An arginine stands at one edge of this site on a PAS domain-containing protein from Oceanibaculum, its long carbon stem ending in a positive charge. Beyond it lies a mix of nonpolar and acidic side chains. Facing this surface is an 84-residue helical minibinder, whose mutants are each compared with the running best. All structures and binding outcomes here are computational estimates, and none has been measured.

Target sequence: MDSIQHKELAALHRFWQGLSKDGRLPARHDFLAEDLADWIGHISLLEVERDPLRFRFVLHGGHFTLLSGLSLAGRYLEEGLTPRYRDEVLACYREAVETRQAVYRHYSDHSLPWRELDRVILPLADDGVTVDRVMVGLYTLADPPSQGGSRLLSRRN

Starting design: GPLELMKKAKREVEKDTKNAQKIFKKYLKKLEEIEEEMGDAPETSKRVVASSIKLMRVQQNSNVEKLLDGLDAVIFNLKEDENQ

A model of the two together, with the target as the first chain:
Amino acid sequence: MDSIQHKELAALHRFWQGLSKDGRLPARHDFLAEDLADWIGHISLLEVERDPLRFRFVLHGGHFTLLSGLSLAGRYLEEGLTPRYRDEVLACYREAVETRQAVYRHYSDHSLPWRELDRVILPLADDGVTVDRVMVGLYTLADPPSQGGSRLLSRRN
Amino acid sequence: GPLELMKKAKREVEKDTKNAQKIFKKYLKKLEEIEEEMGDAPETSKRVVASSIKLMRVQQNSNVEKLLDGLDAVIFNLKEDENQ
């Protein structure tokens, strides 16, 4: 895995590593909501479904909503990905599941600063081995344009 | 219960974003009152509620977007308790 260049994501990765014991992946129950306070809005959690492999949001942070245009809680990962990057991003989530390793990527899109982003995908396993969830951290170079209020949290402009 | 209370908090904040902090603090207080009455509840449930309160206390003076993110995390935390 490439060195994590984003300071807050490097800290999130270290938090996740600190939950591992004896080479076992962290379980969902190894942390509570207060442990994620420093990254609130920048975290999503997804459940892993198999045969076929799919990822369903169970927590969808507000910065993910700003990019997708609506909250994807309860919905599948591919619904929030632009067609241009969909296959590449799905491959990163698949890699995290298949390798049981953290996956970090920096994405560049020079046309818009909020499309330049860093993502870390952190596998979780209740049994320590079989990935059943992923915790995802995401930061953009700049915040997307937003209007105050709940409307911006539920859809893109 | 705590889960339904926090879902209601989220709906009220979404309806009245100009008073988001006031609404959030109202529901934080309600959750604190529930915690005080949980004497016989399972210890795991008490920990989840306590964790939710701690997060809400950290977030309570934030802007509306962070308050809603905090409520989403609290709701997620409380849903996961039903499965543990």

That arginine is target R28. From the binder's fourth helix, F76 and E80 rest against it, while D69 and N77 meet other parts of the site. The third helix contributes S51, K54 and L55.

## Mutant 1: L55→E and Q59→M

Together, L55→E and Q59→M are predicted to destabilize the complex severely. In the starting design, binder L55 nestles against target A33, A37 and I40, while Q59 only grazes A37 and I40. The mutant has no reliable pose. A carboxylate on that nonpolar patch is the likelier problem, though the substitutions are not tested separately.

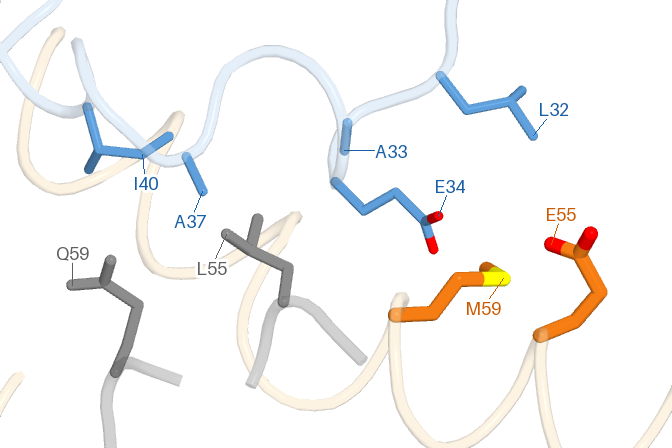
L55→E and Q59→M are laid onto the earlier pose near target A33, A37 and I40, with old side chains gray, new ones orange and target residues blue. Here and below, any dashes link polar atoms that lie close in one sampled model; the text goes by what most predictions agree on, which may be fewer bonds.

## Mutant 2: V64→P and G70→L

With V64→P and G70→L in the fourth helix, predicted stability is about the same. The proline just brushes target L152, and the leucine leans on target I40, which glycine hardly reaches. Binder K66 also gains contact with I40 while D69 loses it, so packing may simply be redistributed. Neither substitution is kept.

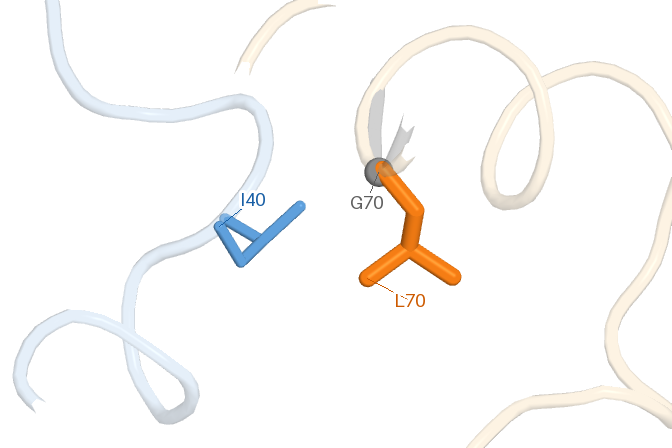
G70→L is shown beside target I40.

## Mutant 3: D69→E and A73→M

The pair D69→E and A73→M is predicted to destabilize the complex. Glutamate keeps the aspartate's hydrogen bond to the backbone of target G62 but loses contact with I40. Where binder A73 lightly touches target A33, I40 and L59, methionine presses against A33, L36 and L59. Either longer side chain may fit less comfortably, despite the added packing.

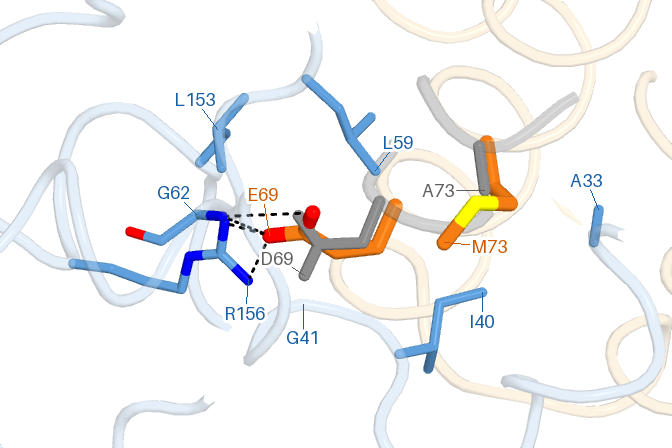
D69→E and A73→M appear with target A33, I40, G41, L59 and G62.

## Mutant 4: A73→V

On its own, A73→V is predicted to destabilize the complex sharply. No dependable pose emerges to show what replaces alanine's light contact with target A33, I40 and L59. Valine branches close to the backbone and suits helices less well than alanine, but these neighbours are nonpolar, and the contacts do not explain so large a loss.

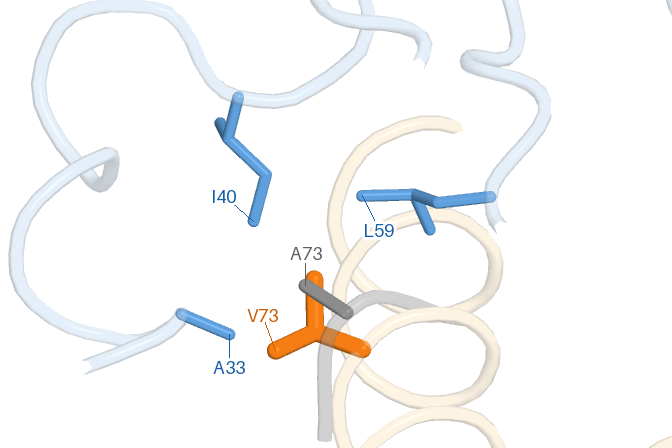
A73→V is shown among target A33, I40 and L59.

## Mutant 5: T17→P and D72→N

Combining T17→P with D72→N leaves predicted stability essentially unchanged. Binder position 17 lies in a loop and makes no lasting target contact as either residue. At position 72, the neutral amide skims target L59 just as the acid does. The starting design remains the running best.

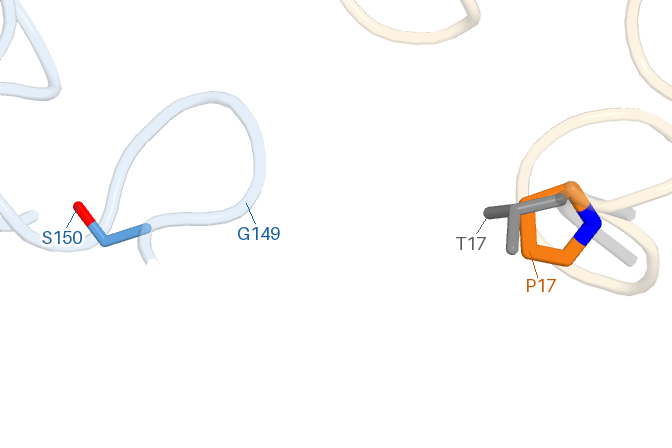
T17→P is shown with target G149 and S150.

## Mutant 6: F76→Y

The substitution F76→Y is predicted to destabilize the complex greatly. The binder's phenylalanine sits against target R28, L45, V58 and L59, whereas the tyrosine mutant cannot be placed with confidence. The only addition is a hydroxyl, which suggests that this mostly nonpolar pocket lacks either the room or a hydrogen-bonding partner for it.

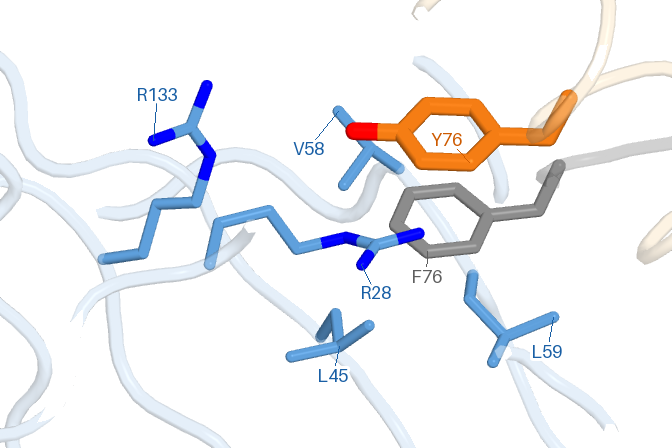
F76→Y is laid onto the earlier pose among target R28, L45, V58, L59 and R133.

## Mutant 7: L55→K and F76→V

A large destabilization is predicted for L55→K with F76→V, and the binding arrangement becomes uncertain. Lysine brings a charge to the position facing target A33, A37 and I40. Valine stays nonpolar but is probably too short to fill the space the ring occupies by target L45, V58 and L59. Either could account for the loss.

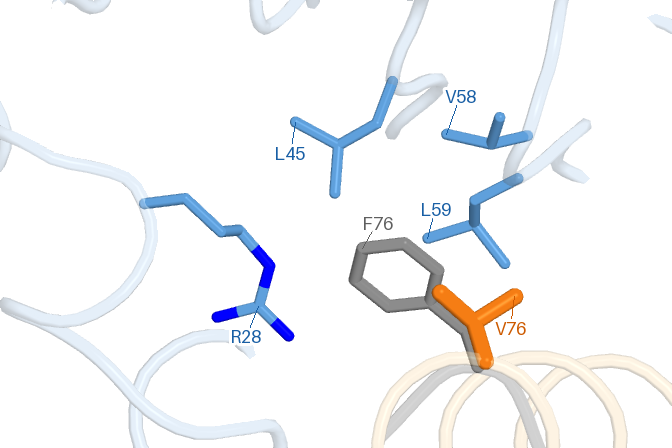
F76→V is overlaid on the earlier pose beside target R28, L45, V58 and L59.

## Mutant 8: A73→T and F76→Y

Pairing A73→T with F76→Y is predicted to destabilize the complex heavily. With no trustworthy pose, the new contacts are unknown, but both substitutions add hydroxyls where the binder faces largely nonpolar groups, including target L59. Since F76→Y alone is already very costly, this mutant says little about threonine.

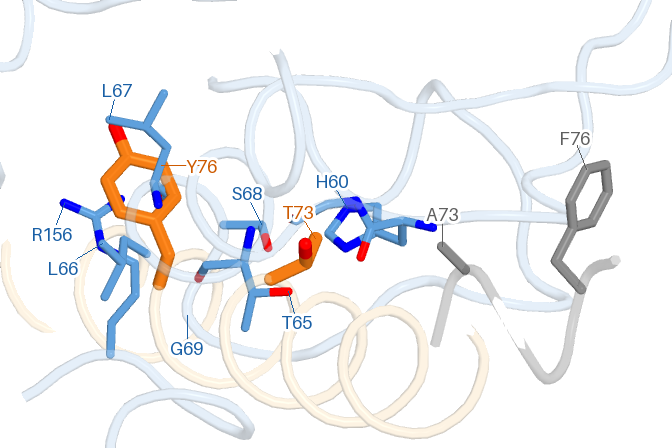
F76→Y and A73→T are laid onto the earlier pose, with target H60, G61, T65 and L66 among the residues drawn.

## Mutant 9: E80→Q

Making E80→Q is predicted to destabilize the complex strongly. Binder E80 lies against target R28 and forms a salt bridge with R133, although it is also near the target's negative E47. Glutamine has a similar shape without the charge, and yields no convincing pose. The attraction to R133 appears to matter more than any repulsion from E47.

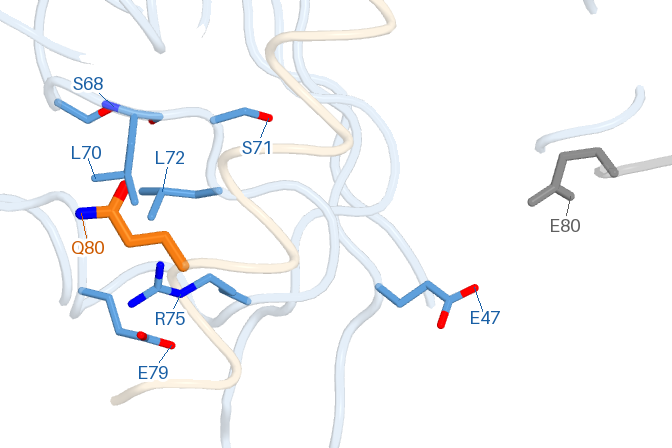
E80→Q is overlaid on the earlier pose, with target E47, S68, L70 and R75 among the residues drawn.

## Mutant 10: Q59→S and D69→I

Q59→S and D69→I together bring a steep predicted destabilization, with no settled pose. Binder Q59 is marginal to the starting interface, but D69 touches target I40 and G41 and hydrogen-bonds to the backbone of G62. An isoleucine side chain cannot make that bond, a plausible cause, although serine may contribute.

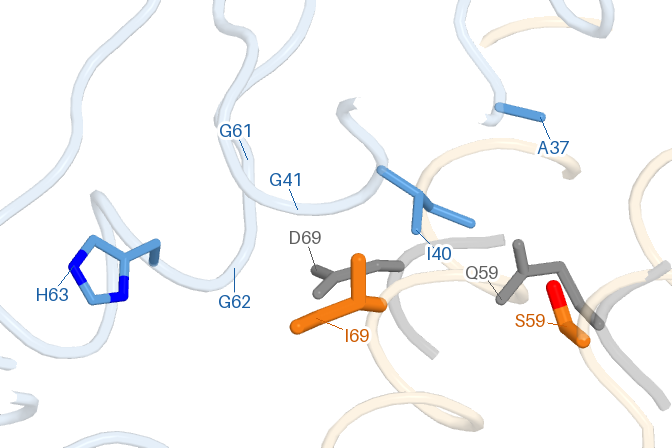
D69→I and Q59→S appear with target A37, I40, G41 and G62.

## Mutant 11: V58→R and A73→V

The combination of V58→R and A73→V is predicted to stabilize the complex greatly. Binder V58 has no consistent target contact, whereas arginine reaches across target A37 to form a salt bridge with D38. Binder V73 turns alanine's light touches on target A33, I40 and L59 into close packing. Binder S51 and N77 also gain hydrogen bonds to the backbone of target A33, and N77 to R28.

A73→V alone is strongly unfavorable, so the arginine makes the difference between these two mutants. Perhaps its salt bridge holds the binder where valine can fit, though V58→R is never tested alone. Both substitutions are carried forward in the new running best.

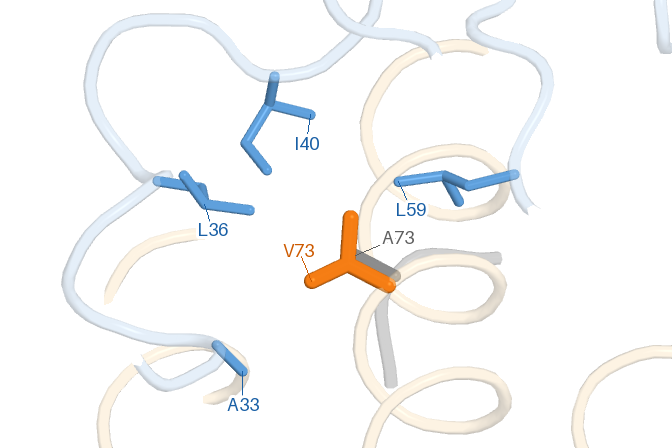
A73→V is shown with target A33, L36, I40 and L59.

## Mutant 12: S51→R

Adding S51→R is predicted to destabilize the complex severely. The binder's serine touches target L32 and hydrogen-bonds to the backbone of A33 and E34. Arginine trades those bonds for a salt bridge with E34, but the pose shifts and binder L55 loses contact with target A33 and A37. This close approach seems to need a small side chain, and serine stays.

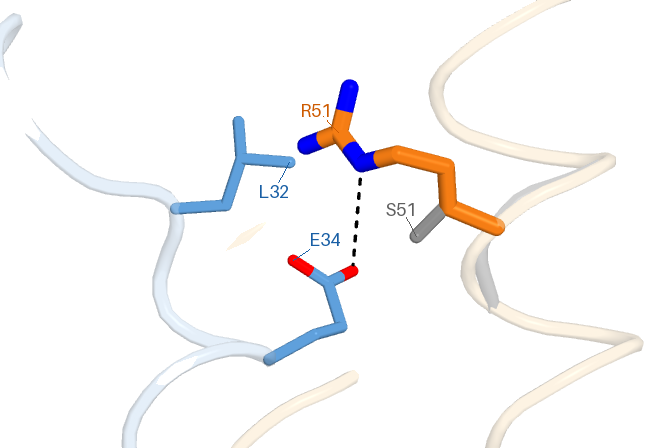
S51→R is shown near target L32 and E34, with the old binder laid onto the new pose.

## Mutant 13: K54→A and L68→F

Predicted stability hardly moves with K54→A and L68→F. Alanine still touches target E34, as lysine does. At binder position 68, phenylalanine exchanges leucine's packing and backbone hydrogen bond with target R155 for contact with L152. Both positions look tolerant, though opposing effects could cancel, and the pair is not kept.

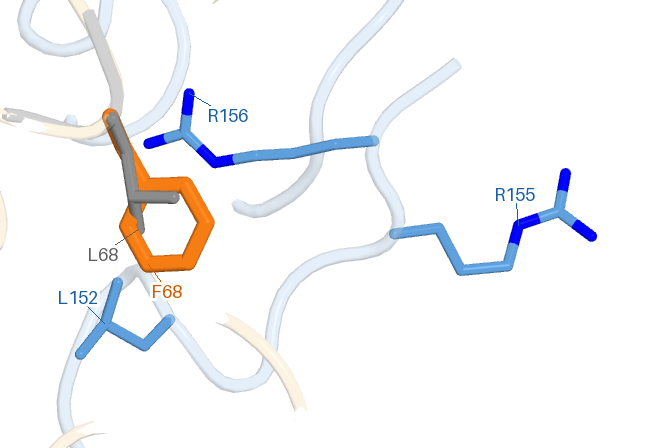
L68→F appears with target L152, R155 and R156.

## Mutant 14: D72→Q

The substitution D72→Q is predicted to be roughly neutral. In the running best, binder D72 forms a salt bridge with target R155. Glutamine instead lies against target L59 and H60 and hydrogen-bonds to the H60 backbone, while binder N77 loses its bond to target A33. Gains and losses may balance, and aspartate stays.

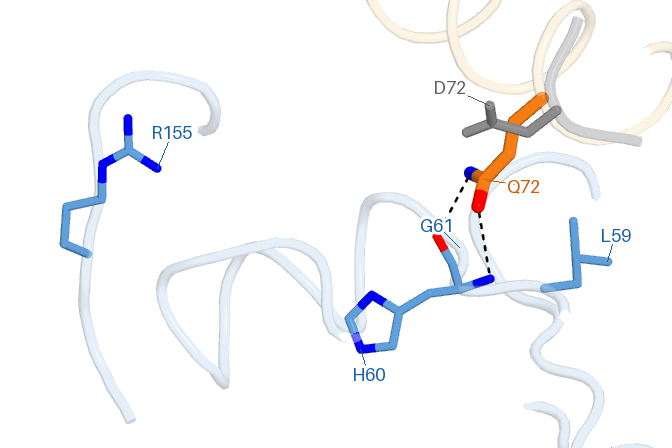
D72→Q is shown with target L59, H60, G61 and R155.

## Mutant 15: T17→P and E65→Q

T17→P with E65→Q makes no appreciable difference to predicted stability. The binder's loop position again has no lasting contact, and position 65 swaps a glancing touch on target R155 for one on G62. Neither seems to bear much of the interface, and the running best is unchanged.

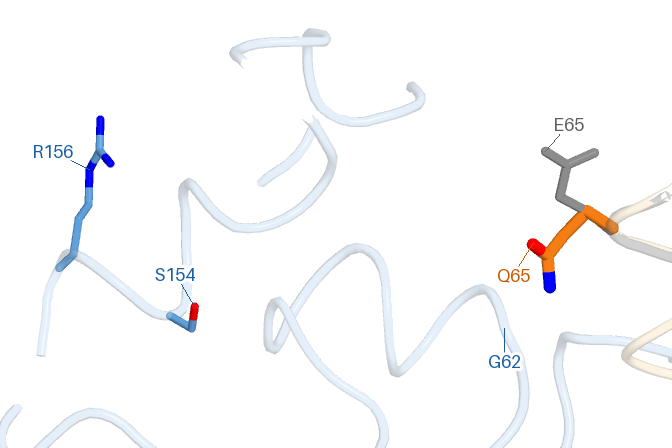
E65→Q appears with target G62, S154 and R156.

## Mutant 16: R47→L

After R47→L, the complex is predicted to be about as stable as before. Both side chains only skim target L32 from the binder's third helix. A nonpolar residue probably offers little without closer contact, and leucine is not carried forward.

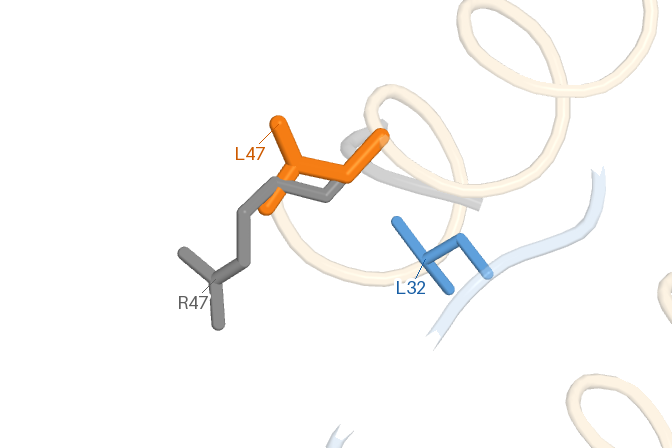
R47→L is shown beside target L32.

## Mutant 17: N77→F

The substitution N77→F is predicted to stabilize the complex. Binder N77 touches target A33 and hydrogen-bonds to its backbone and to R28. Phenylalanine gives up those bonds and spreads against target R28, F31, L32, A33 and L36. Target E34 also gains a hydrogen bond from binder S51 and a salt bridge with K54. Covering this largely nonpolar surface seems to outweigh the lost bonds, and the substitution is kept.

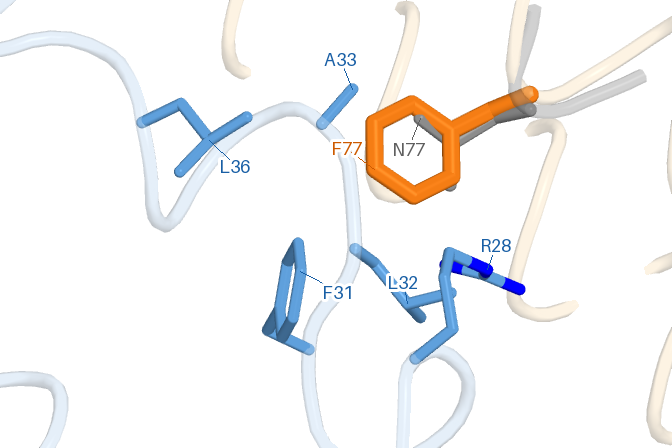
N77→F is shown among target R28, F31, L32, A33 and L36.

## The overall best

Mutant 17 is the overall best, carrying V58→R, A73→V and N77→F. Its interface is modelled with confidence, and its complex is predicted to be far more stable than the starting one.

Final design: GPLELMKKAKREVEKDTKNAQKIFKKYLKKLEEIEEEMGDAPETSKRVVASSIKLMRRQQNSNVEKLLDGLDVVIFFLKEDENQ

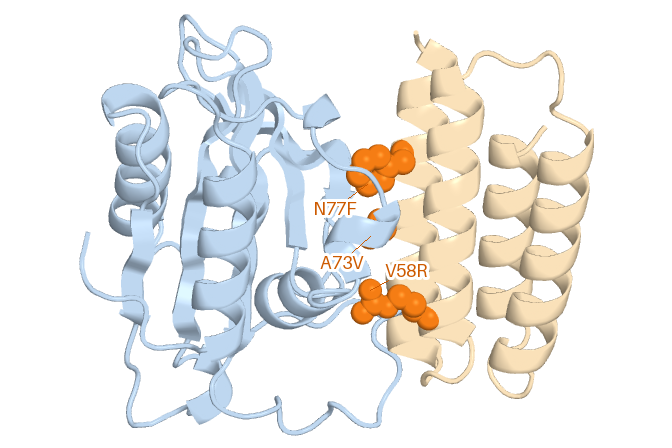
The whole final complex shows the target in pale blue and the binder in pale orange, with side chains that differ from the start as orange spheres.

## What this target wants

The predictions favor a nonpolar centre supplied by two helices. Binder L55 covers target A33, A37 and I40, F76 occupies the pocket by target L45, V58 and L59, and F77 lies along the surface from target R28 to L36. Valine at binder position 73 joins this centre, but is favored only in the company of R58.

Around it, they favor well-matched polar groups: binder R58 opposite target D38, a negative E80 by target R28 and R133, and the short side chains of S51 and D69 bonding to the target's backbone. Binder positions 17, 47, 64, 65 and 72 appear more forgiving.

The clearest things to avoid are a hydroxyl on the binder's ring at 76, loss of the charge at 80 and a bulky arginine at 51. Paired substitutions also argue, less directly, against a charge at 55, a small side chain at 76 and a nonpolar one at 69.